The target is a SnoaL-like domain-containing protein from an Actinomycetes bacterium. The site on it combines a helical stretch with several strands and loops, and the binder is a helical minibinder of 70 residues.

Target sequence, possibly one domain of the protein: MINDSNHEQRLADTIDHSEIRRLQDAYADIVSRQQWHELGDIFVADVVLDLDLRDTTMQLVGPQAIGEFIAGSVAQFEFFQFGILGTRVHLRRLGDPDHASARMYMTELRQTPQGHWSQVYGVYHDRFARIDGQWWFTHRTYHSLARNHQPATVFDFPHHLHLDEL

Starting binder: MTKEEIIEVILDLADIDEVGDAEEAIEIIEELMEEVKKQENPEFREIALKQLETSKKFYELVDKIQKAQS

Here is the predicted structure of the unmutated complex.
Amino acid sequence: MINDSNHEQRLADTIDHSEIRRLQDAYADIVSRQQWHELGDIFVADVVLDLDLRDTTMQLVGPQAIGEFIAGSVAQFEFFQFGILGTRVHLRRLGDPDHASARMYMTELRQTPQGHWSQVYGVYHDRFARIDGQWWFTHRTYHSLARNHQPATVFDFPHHLHLDEL
Amino acid sequence: MTKEEIIEVILDLADIDEVGDAEEAIEIIEELMEEVKKQENPEFREIALKQLETSKKFYELVDKIQKAQS
Repeated sequence: MINDSNHEQRLADTIDHSEIRRLQDAYADIVSRQQWHELGDIFVADVVLDLDLRDTTMQLVGPQAIGEFIAGSVAQFEFFQFGILGTRVHLRRLGDPDHASARMYMTELRQTPQGHWSQVYGVYHDRFARIDGQWWFTHRTYHSLARNHQPATVFDFPHHLHLDEL
Repeated sequence: MTKEEIIEVILDLADIDEVGDAEEAIEIIEELMEEVKKQENPEFREIALKQLETSKKFYELVDKIQKAQS
């Protein structure tokens, strides 16, 4: 039925969006587990990472080089967890159904061996390609937005506060 | 340097986006190692020196990358 073609496109878009979100979640999982050898499961062999580091820029090519760099940075911490704050995926990049882009807001929660916490806030601008029916990261630009570090302060939870006491 | 000042620099070094020049970061690390050796607490000295060695290795990698791209 002709009226169902819009519905079919929405279903196809939902599948593509879900597959790209799987890549984003896989990245967060891989780096939080520090399993750098798994980056080749989501990055094409010639993936490019551009780092915008305020006063300088750097470029890394390939999952192995990217993994080695991130591993070196993460090794400075006793605890490391990557978090996705939110993403926005754009299908049909430049009109091509086999290309997509996304903006991902991200954070890193880290703790030093001395027990001090720090947080990184940044954004990834990512590109993706579908190759032989499978989506891959092909390019990433990292931009730093903010950082902070301080000893953590944990306040006591009010004990024995029952609802009938409010 | 106080212990608190040393920790602040260690945290800054751990954030690569605070570093513009890897050679400069390595110099700062080496100077900070000497300040750490002056600290009275032996556990703090041991942990901080090990962390600074790790940061130094990382910035040696960064230096190599930056020189290859210049």

All structures and outcomes here come from a prediction model, not from measurement, and real binding may differ. Each trial makes one or more swaps in the running best, initially the starting binder, and is compared with it.

## Trial 1: L11I/D12S

Problem: What does L11I/D12S do in the binder's first helix?

Solution: The pair is predicted to be harmless, and the running best stays. Like leucine, the similarly sized Ile11 rests against the target's His116 and His149. Ser12 only grazes that same His149, as aspartate does.

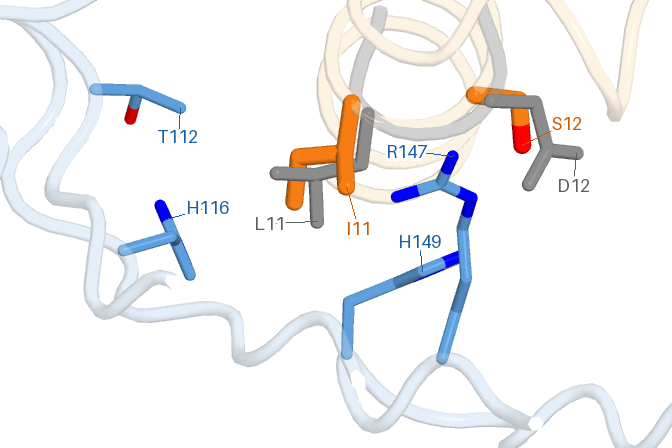
L11I/D12S near the target's Thr112, His116, Arg147 and His149, with old side chains gray, new ones orange and target residues blue. Dashes in these pictures mark polar contacts in a single prediction; the text counts only contacts that most of the models share.

## Trial 2: I16V

Problem: How does I16V, in the loop after the first helix, affect the design?

Solution: Predicted binding is about the same, so Ile16 remains. Isoleucine touches the target's Leu53 and Phe69, while the shorter valine reaches only Leu53. The contact with the aromatic ring appears dispensable.

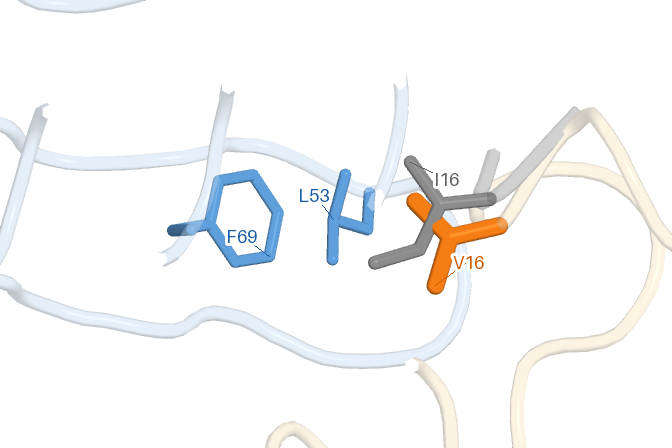
I16V beside the target's Leu53 and Phe69.

## Trial 3: A14K

Problem: What follows from A14K in the first helix?

Solution: It is predicted to diminish binding and is dropped. Alanine sits against the target's Phe77. Lysine adds contacts with Gln76 and Thr112 and a hydrogen bond to the Gln76 backbone. However, the binder's Gln51 loses its own bond to that backbone, and its Ile7 and Ile47 lose the target's His116 and Pro113, respectively. The long side chain probably crowds its neighbours.

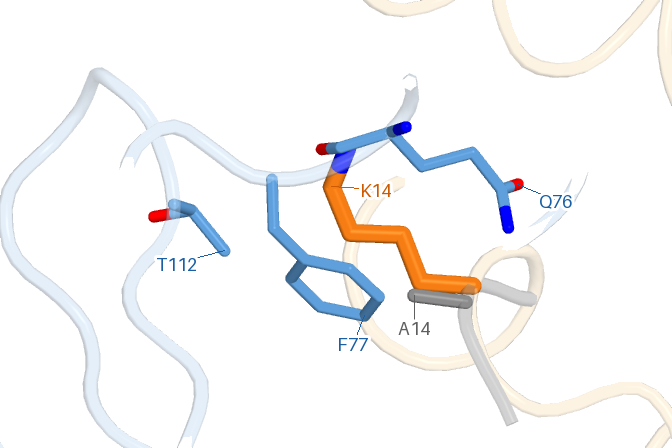
A14K with the target's Gln76, Phe77 and Thr112.

## Trial 4: F44H/Q66D

Problem: How does the third helix respond to F44H/Q66D?

Solution: This variant is expected to be a far weaker binder and is discarded. In the running best, Phe44 brushes the target's Gln114, and Gln66 lies against its Met58. The variant has no reliably modelled placement, so contacts cannot explain the loss or assign it to either swap.

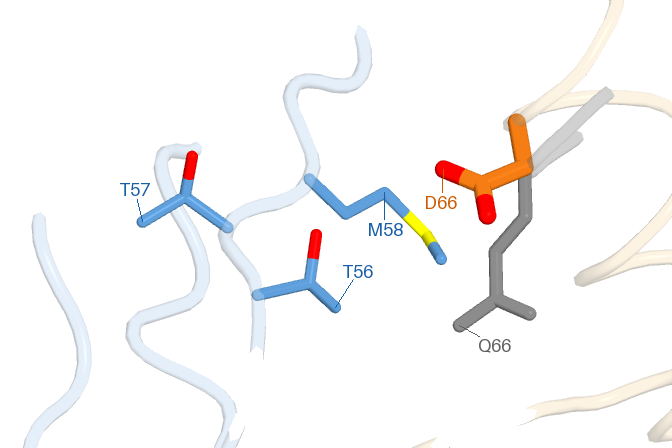
Q66D near the target's Thr56, Thr57 and Met58.

## Trial 5: K3E

Problem: What happens with K3E, a charge reversal near the binder's N terminus?

Solution: It is predicted to leave binding about unchanged and is not kept. Neither side chain makes lasting contact with the target. The backbones of the binder's Ala14 and Asp17 gain hydrogen bonds to the target's Gln76 and Arg54, without evident benefit.

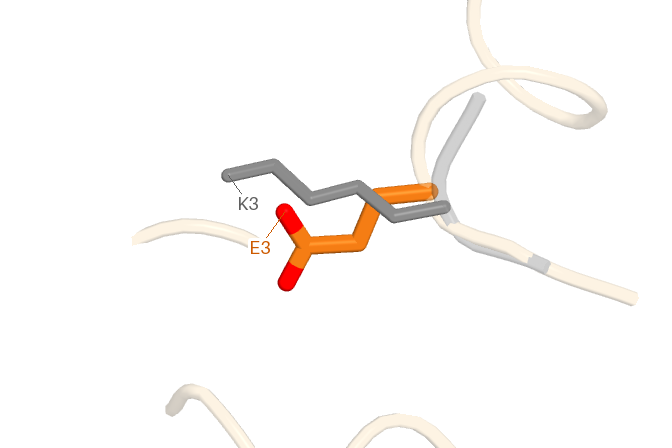
K3E, with no target residue near enough to draw.

## Trial 6: F58Y

Problem: What is the effect of F58Y, midway along the third helix?

Solution: The swap is predicted to be harmful, and Phe58 stays. Both rings lie against the target's Phe69, Gly72 and Ser73, so the contacts do not explain the difference. Tyrosine's hydroxyl may be costly to bury without a hydrogen-bond partner.

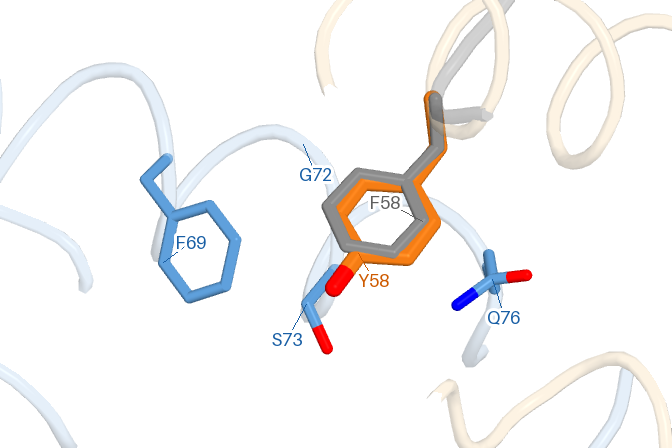
F58Y against the target's Phe69, Gly72, Ser73 and Gln76.

## Trial 7: D15P/S55D

Problem: How does D15P/S55D, in the loop and third helix, fare?

Solution: It is predicted to bind far more weakly and is set aside. Asp15 forms salt bridges with the target's Arg110 and Arg147, whereas proline touches Ser73 instead. Asp55 keeps serine's hydrogen bond to the target's Gln76, but the binder's Gln51 loses its bond to that residue's backbone. Proline may distort the loop, though either swap could be responsible.

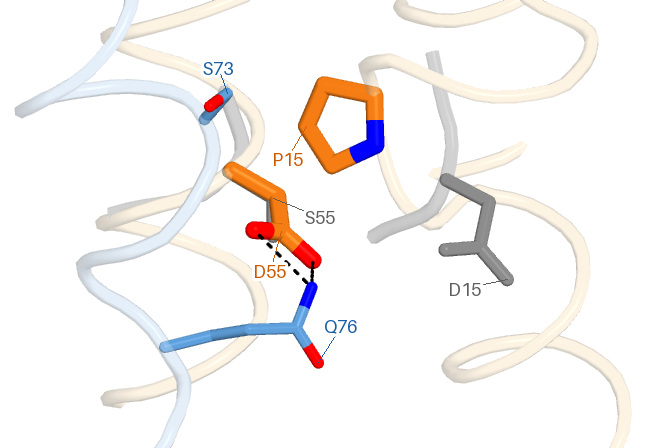
D15P/S55D near the target's Ser73 and Gln76, with the old binder laid onto the new pose.

## Trial 8: L13N/D17P

Problem: What does L13N/D17P do to the first helix and loop?

Solution: The pair is predicted to diminish binding, so neither swap is kept. Leu13 only skims the target's Gln76, and asparagine has no lasting contact. Pro17 touches the target's Leu53 and Ser144 but cannot make aspartate's hydrogen bond to Ser144. That loss is one plausible cause, and removing a leucine might also unsettle the binder's fold.

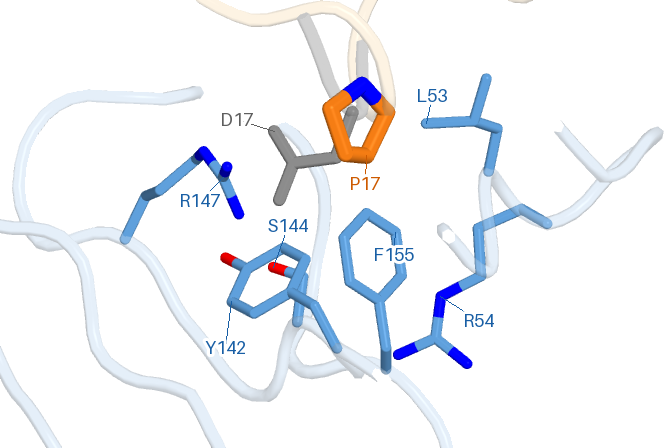
D17P among the target's Leu53, Arg54, Ser144 and Arg147.

## Trial 9: F58Q

Problem: What comes of F58Q in the third helix?

Solution: The variant is expected to be a weaker binder, and the running best stands. Glutamine keeps contact with the target's Phe69 and Gly72 and forms hydrogen bonds to Ser73 and the Phe69 backbone. Meanwhile, the binder's Gln51 loses its bond to the target's Gln76 backbone, and its Ile65 leaves the target's Leu60. Together with the tyrosine result, this suggests a patch suited to a wholly nonpolar ring.

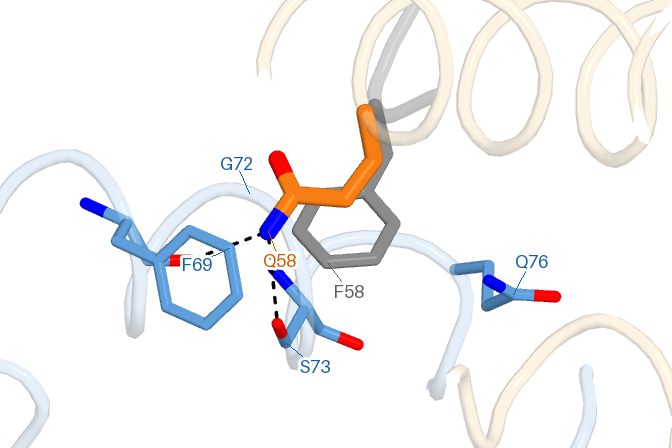
F58Q beside the target's Phe69, Gly72, Ser73 and Gln76.

## Trial 10: I16F

Problem: How does the loop take I16F?

Solution: It is predicted to be harmless but is not adopted. Phenylalanine meets the target's Leu53 and Phe69, just as isoleucine does. With valine also tolerated, this position seems to accept nonpolar side chains of quite different sizes.

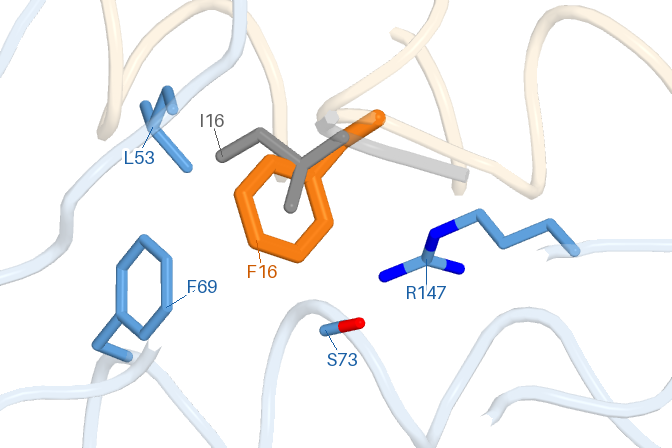
I16F near the target's Leu53, Phe69, Ser73 and Arg147.

## Trial 11: F58T/Q69H

Problem: What results from F58T/Q69H in the third helix?

Solution: The pair is predicted to be very harmful and is discarded. It replaces the ring lying on the target's helix and the glutamine bonded to the target's Gln59 backbone. No trustworthy arrangement of the complex emerges. Losing the ring fits the other results at binder position 58, but His69 may contribute.

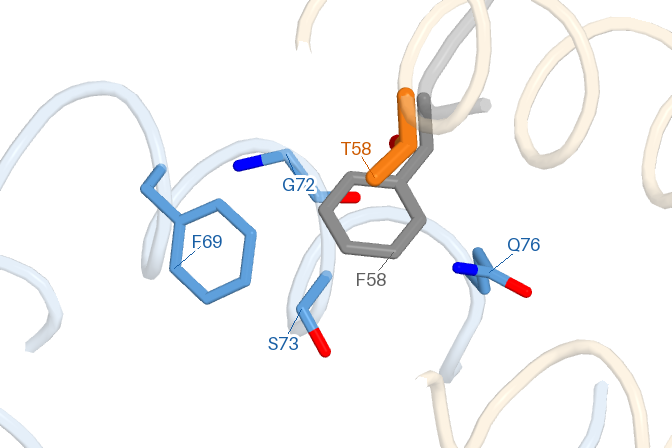
F58T with the target's Phe69, Gly72, Ser73 and Gln76.

## Trial 12: D15S/E18N

Problem: What does D15S/E18N, which removes two negative charges from the loop, do?

Solution: Predicted binding holds about level, and the running best stays. Asp15 loses its salt bridges to the target's Arg110 and Arg147, and Glu18 loses its bridge to Arg147. Both replacements still touch that arginine, Ser15 through a hydrogen bond. Neutral polar groups apparently suffice, so lost charge alone is unlikely to explain trial 7.

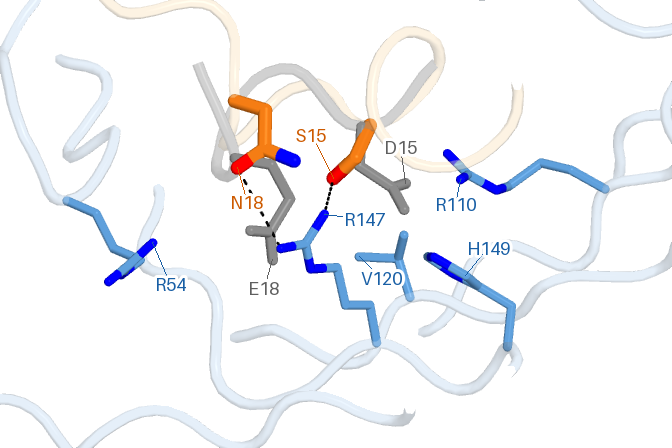
D15S/E18N near the target's Arg54, Arg110, Arg147 and His149.

## Trial 13: A48S

Problem: What is the effect of A48S, early in the third helix?

Solution: It is predicted to boost binding, and the variant becomes the running best. Alanine hardly reaches the target's Gln114, whereas serine's hydroxyl forms a hydrogen bond with it. The binder's Phe44 also settles against that glutamine. The gain probably comes from adding a polar partner with little extra bulk.

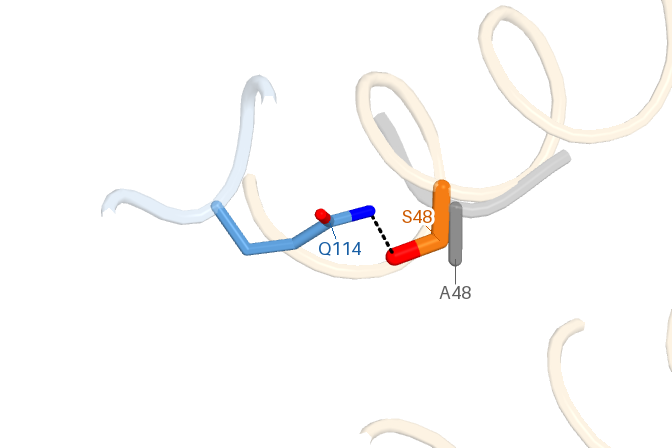
A48S beside the target's Gln114.

## Trial 14: S48P/V62Q

Problem: How does S48P/V62Q in the third helix compare?

Solution: It is predicted to bind more weakly, so Ser48 and Val62 remain. Proline gives up the hydrogen bond to the target's Gln114, and the binder's Phe44 and Ile47 lose contact there too. The binder's Gln51 also loses its bond to the target's Gln76 backbone. Gln62 engages the target's Met58 and Phe69 more than valine does. Proline may disturb the helix, but its effect is not isolated.

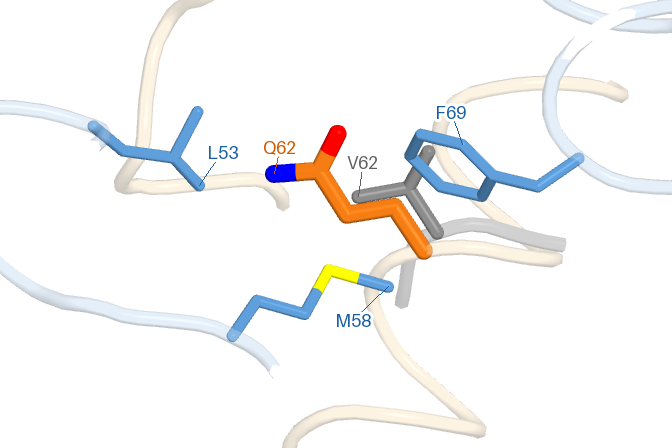
V62Q near the target's Leu53, Met58 and Phe69.

## Trial 15: L61V

Problem: What follows from L61V, later in the third helix?

Solution: The swap is predicted to be harmful and is dropped. Leucine lies against the target's Glu68, while valine makes no lasting contact. The binder's Ser55 also sits less closely against the target's Gln76. Valine is probably too short, and it is less suited to helices.

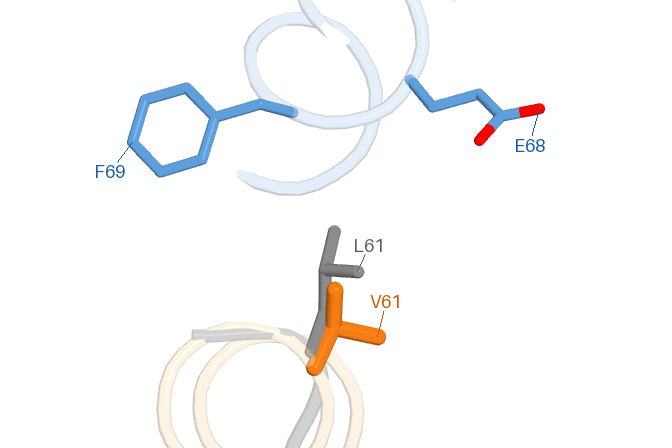
L61V beside the target's Glu68 and Phe69.

## Trial 16: I7M/Q66E

Problem: What does I7M/Q66E do in the first and third helices?

Solution: The pair is predicted to be neutral and is not carried forward. Met7 keeps isoleucine's contact with the target's His116 and also reaches Gln114, while the binder's Gln51 loses its hydrogen bond to Gln114. Glu66 has only a glancing contact with the target's Met58, where glutamine sits closer. These changes may be minor or may cancel.

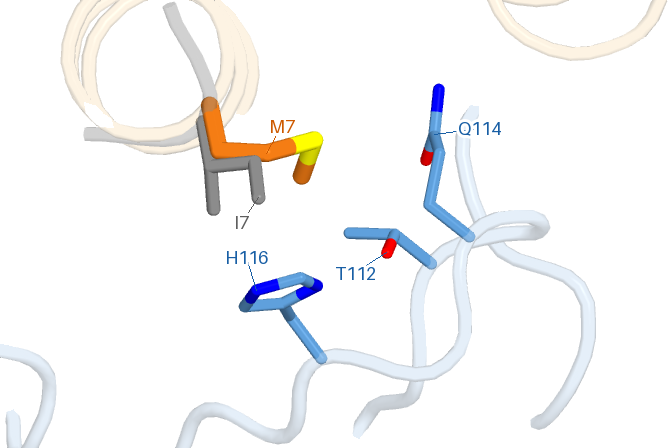
I7M near the target's Thr112, Gln114 and His116.

## Trial 17: Q51I

Problem: How does Q51I in the third helix affect the design?

Solution: This variant is expected to be a weaker binder, and Gln51 is retained. Glutamine forms hydrogen bonds with the target's Gln114 and Gln76 backbone while resting on Pro113. Isoleucine touches Gln76 and Pro113 but can make neither bond, and the binder's Ser55 loses its bond to Gln76 too. Nonpolar contact seems a poor substitute for this network.

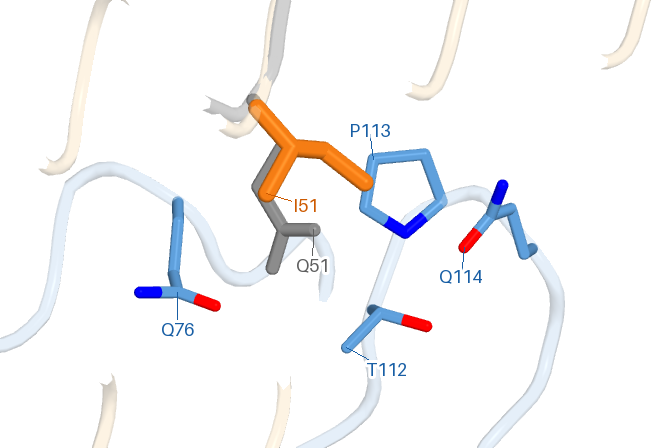
Q51I among the target's Gln76, Thr112, Pro113 and Gln114.

## Trial 18: A14G/Q69N

Problem: What comes of A14G/Q69N, in the first and third helices?

Solution: The pair is predicted to be helpful, and both swaps enter the running best. Gly14 trades alanine's contact with the target's Phe77 for light touches on Gln76, Phe77 and Arg110. Asn69 keeps the hydrogen bond to the target's Gln59 backbone, with less packing. These contacts do not explain the gain, and neither swap can be credited alone. Relief of crowding at binder position 14 would fit the lysine result.

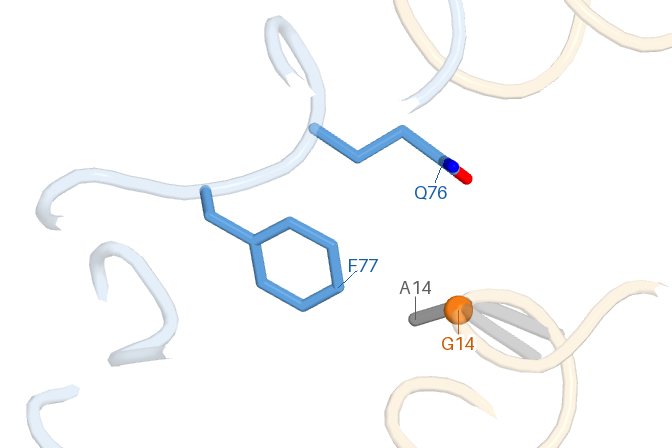
A14G beside the target's Gln76 and Phe77.

## Trial 19: L11F

Problem: What happens with L11F in the first helix?

Solution: It is predicted to diminish binding sharply and is discarded. In the running best, Leu11 rests on the target's His149, and phenylalanine adds His116 and Ser118. Yet the binder's Asp15 and Gln51 lose their hydrogen bonds to the target's His149 and Gln114, respectively. Since isoleucine is tolerated in trial 1, the ring is probably too bulky.

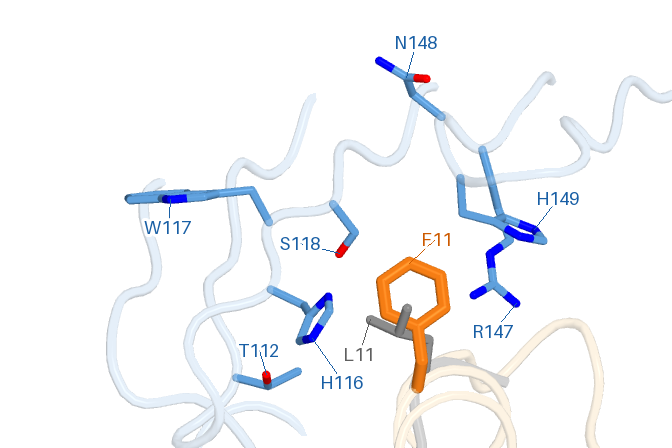
L11F among the target's His116, Ser118, Arg147 and His149.

## What this target wants

The best design overall carries A14G/A48S/Q69N. It has a confidently modelled interface and is predicted to bind far more tightly than the starting binder.

Final binder: MTKEEIIEVILDLGDIDEVGDAEEAIEIIEELMEEVKKQENPEFREISLKQLETSKKFYELVDKIQKANS

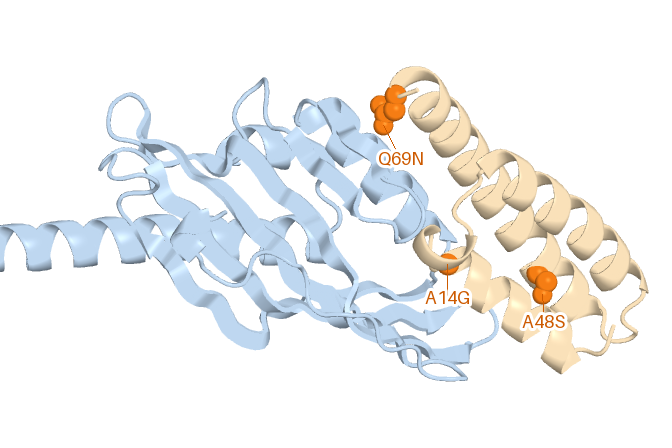
The final complex, with the target pale blue, the binder pale orange and side chains that differ from the start as orange spheres.

Along the binder's third helix, the predictions favor phenylalanine at 58 against the target's Phe69, Gly72 and Ser73, and leucine at 61 to reach its Glu68. They also favor polar partners for the target's glutamines: Ser48 for Gln114, and Gln51 for both Gln114 and the Gln76 backbone. Every variant seen to lose that backbone bond is predicted to bind more weakly.

In the binder's first helix, the predictions favor a medium aliphatic side chain at 11, beside the target's His149, and a very small residue at 14. Glycine there is supported only together with Asn69. The binder's loop is more forgiving: position 16 accepts several nonpolar side chains against the target's Leu53, and positions 15 and 18 accept acidic or neutral polar ones near its Arg147.

The predictions argue against bulk at binder positions 11 and 14, polar groups at 58, a nonpolar replacement at 51 and a shorter side chain at 61. Prolines at 15, 17 and 48 also look risky, though each appears only alongside another swap. Extra contacts are not enough in these models when they displace the ones already holding the interface together.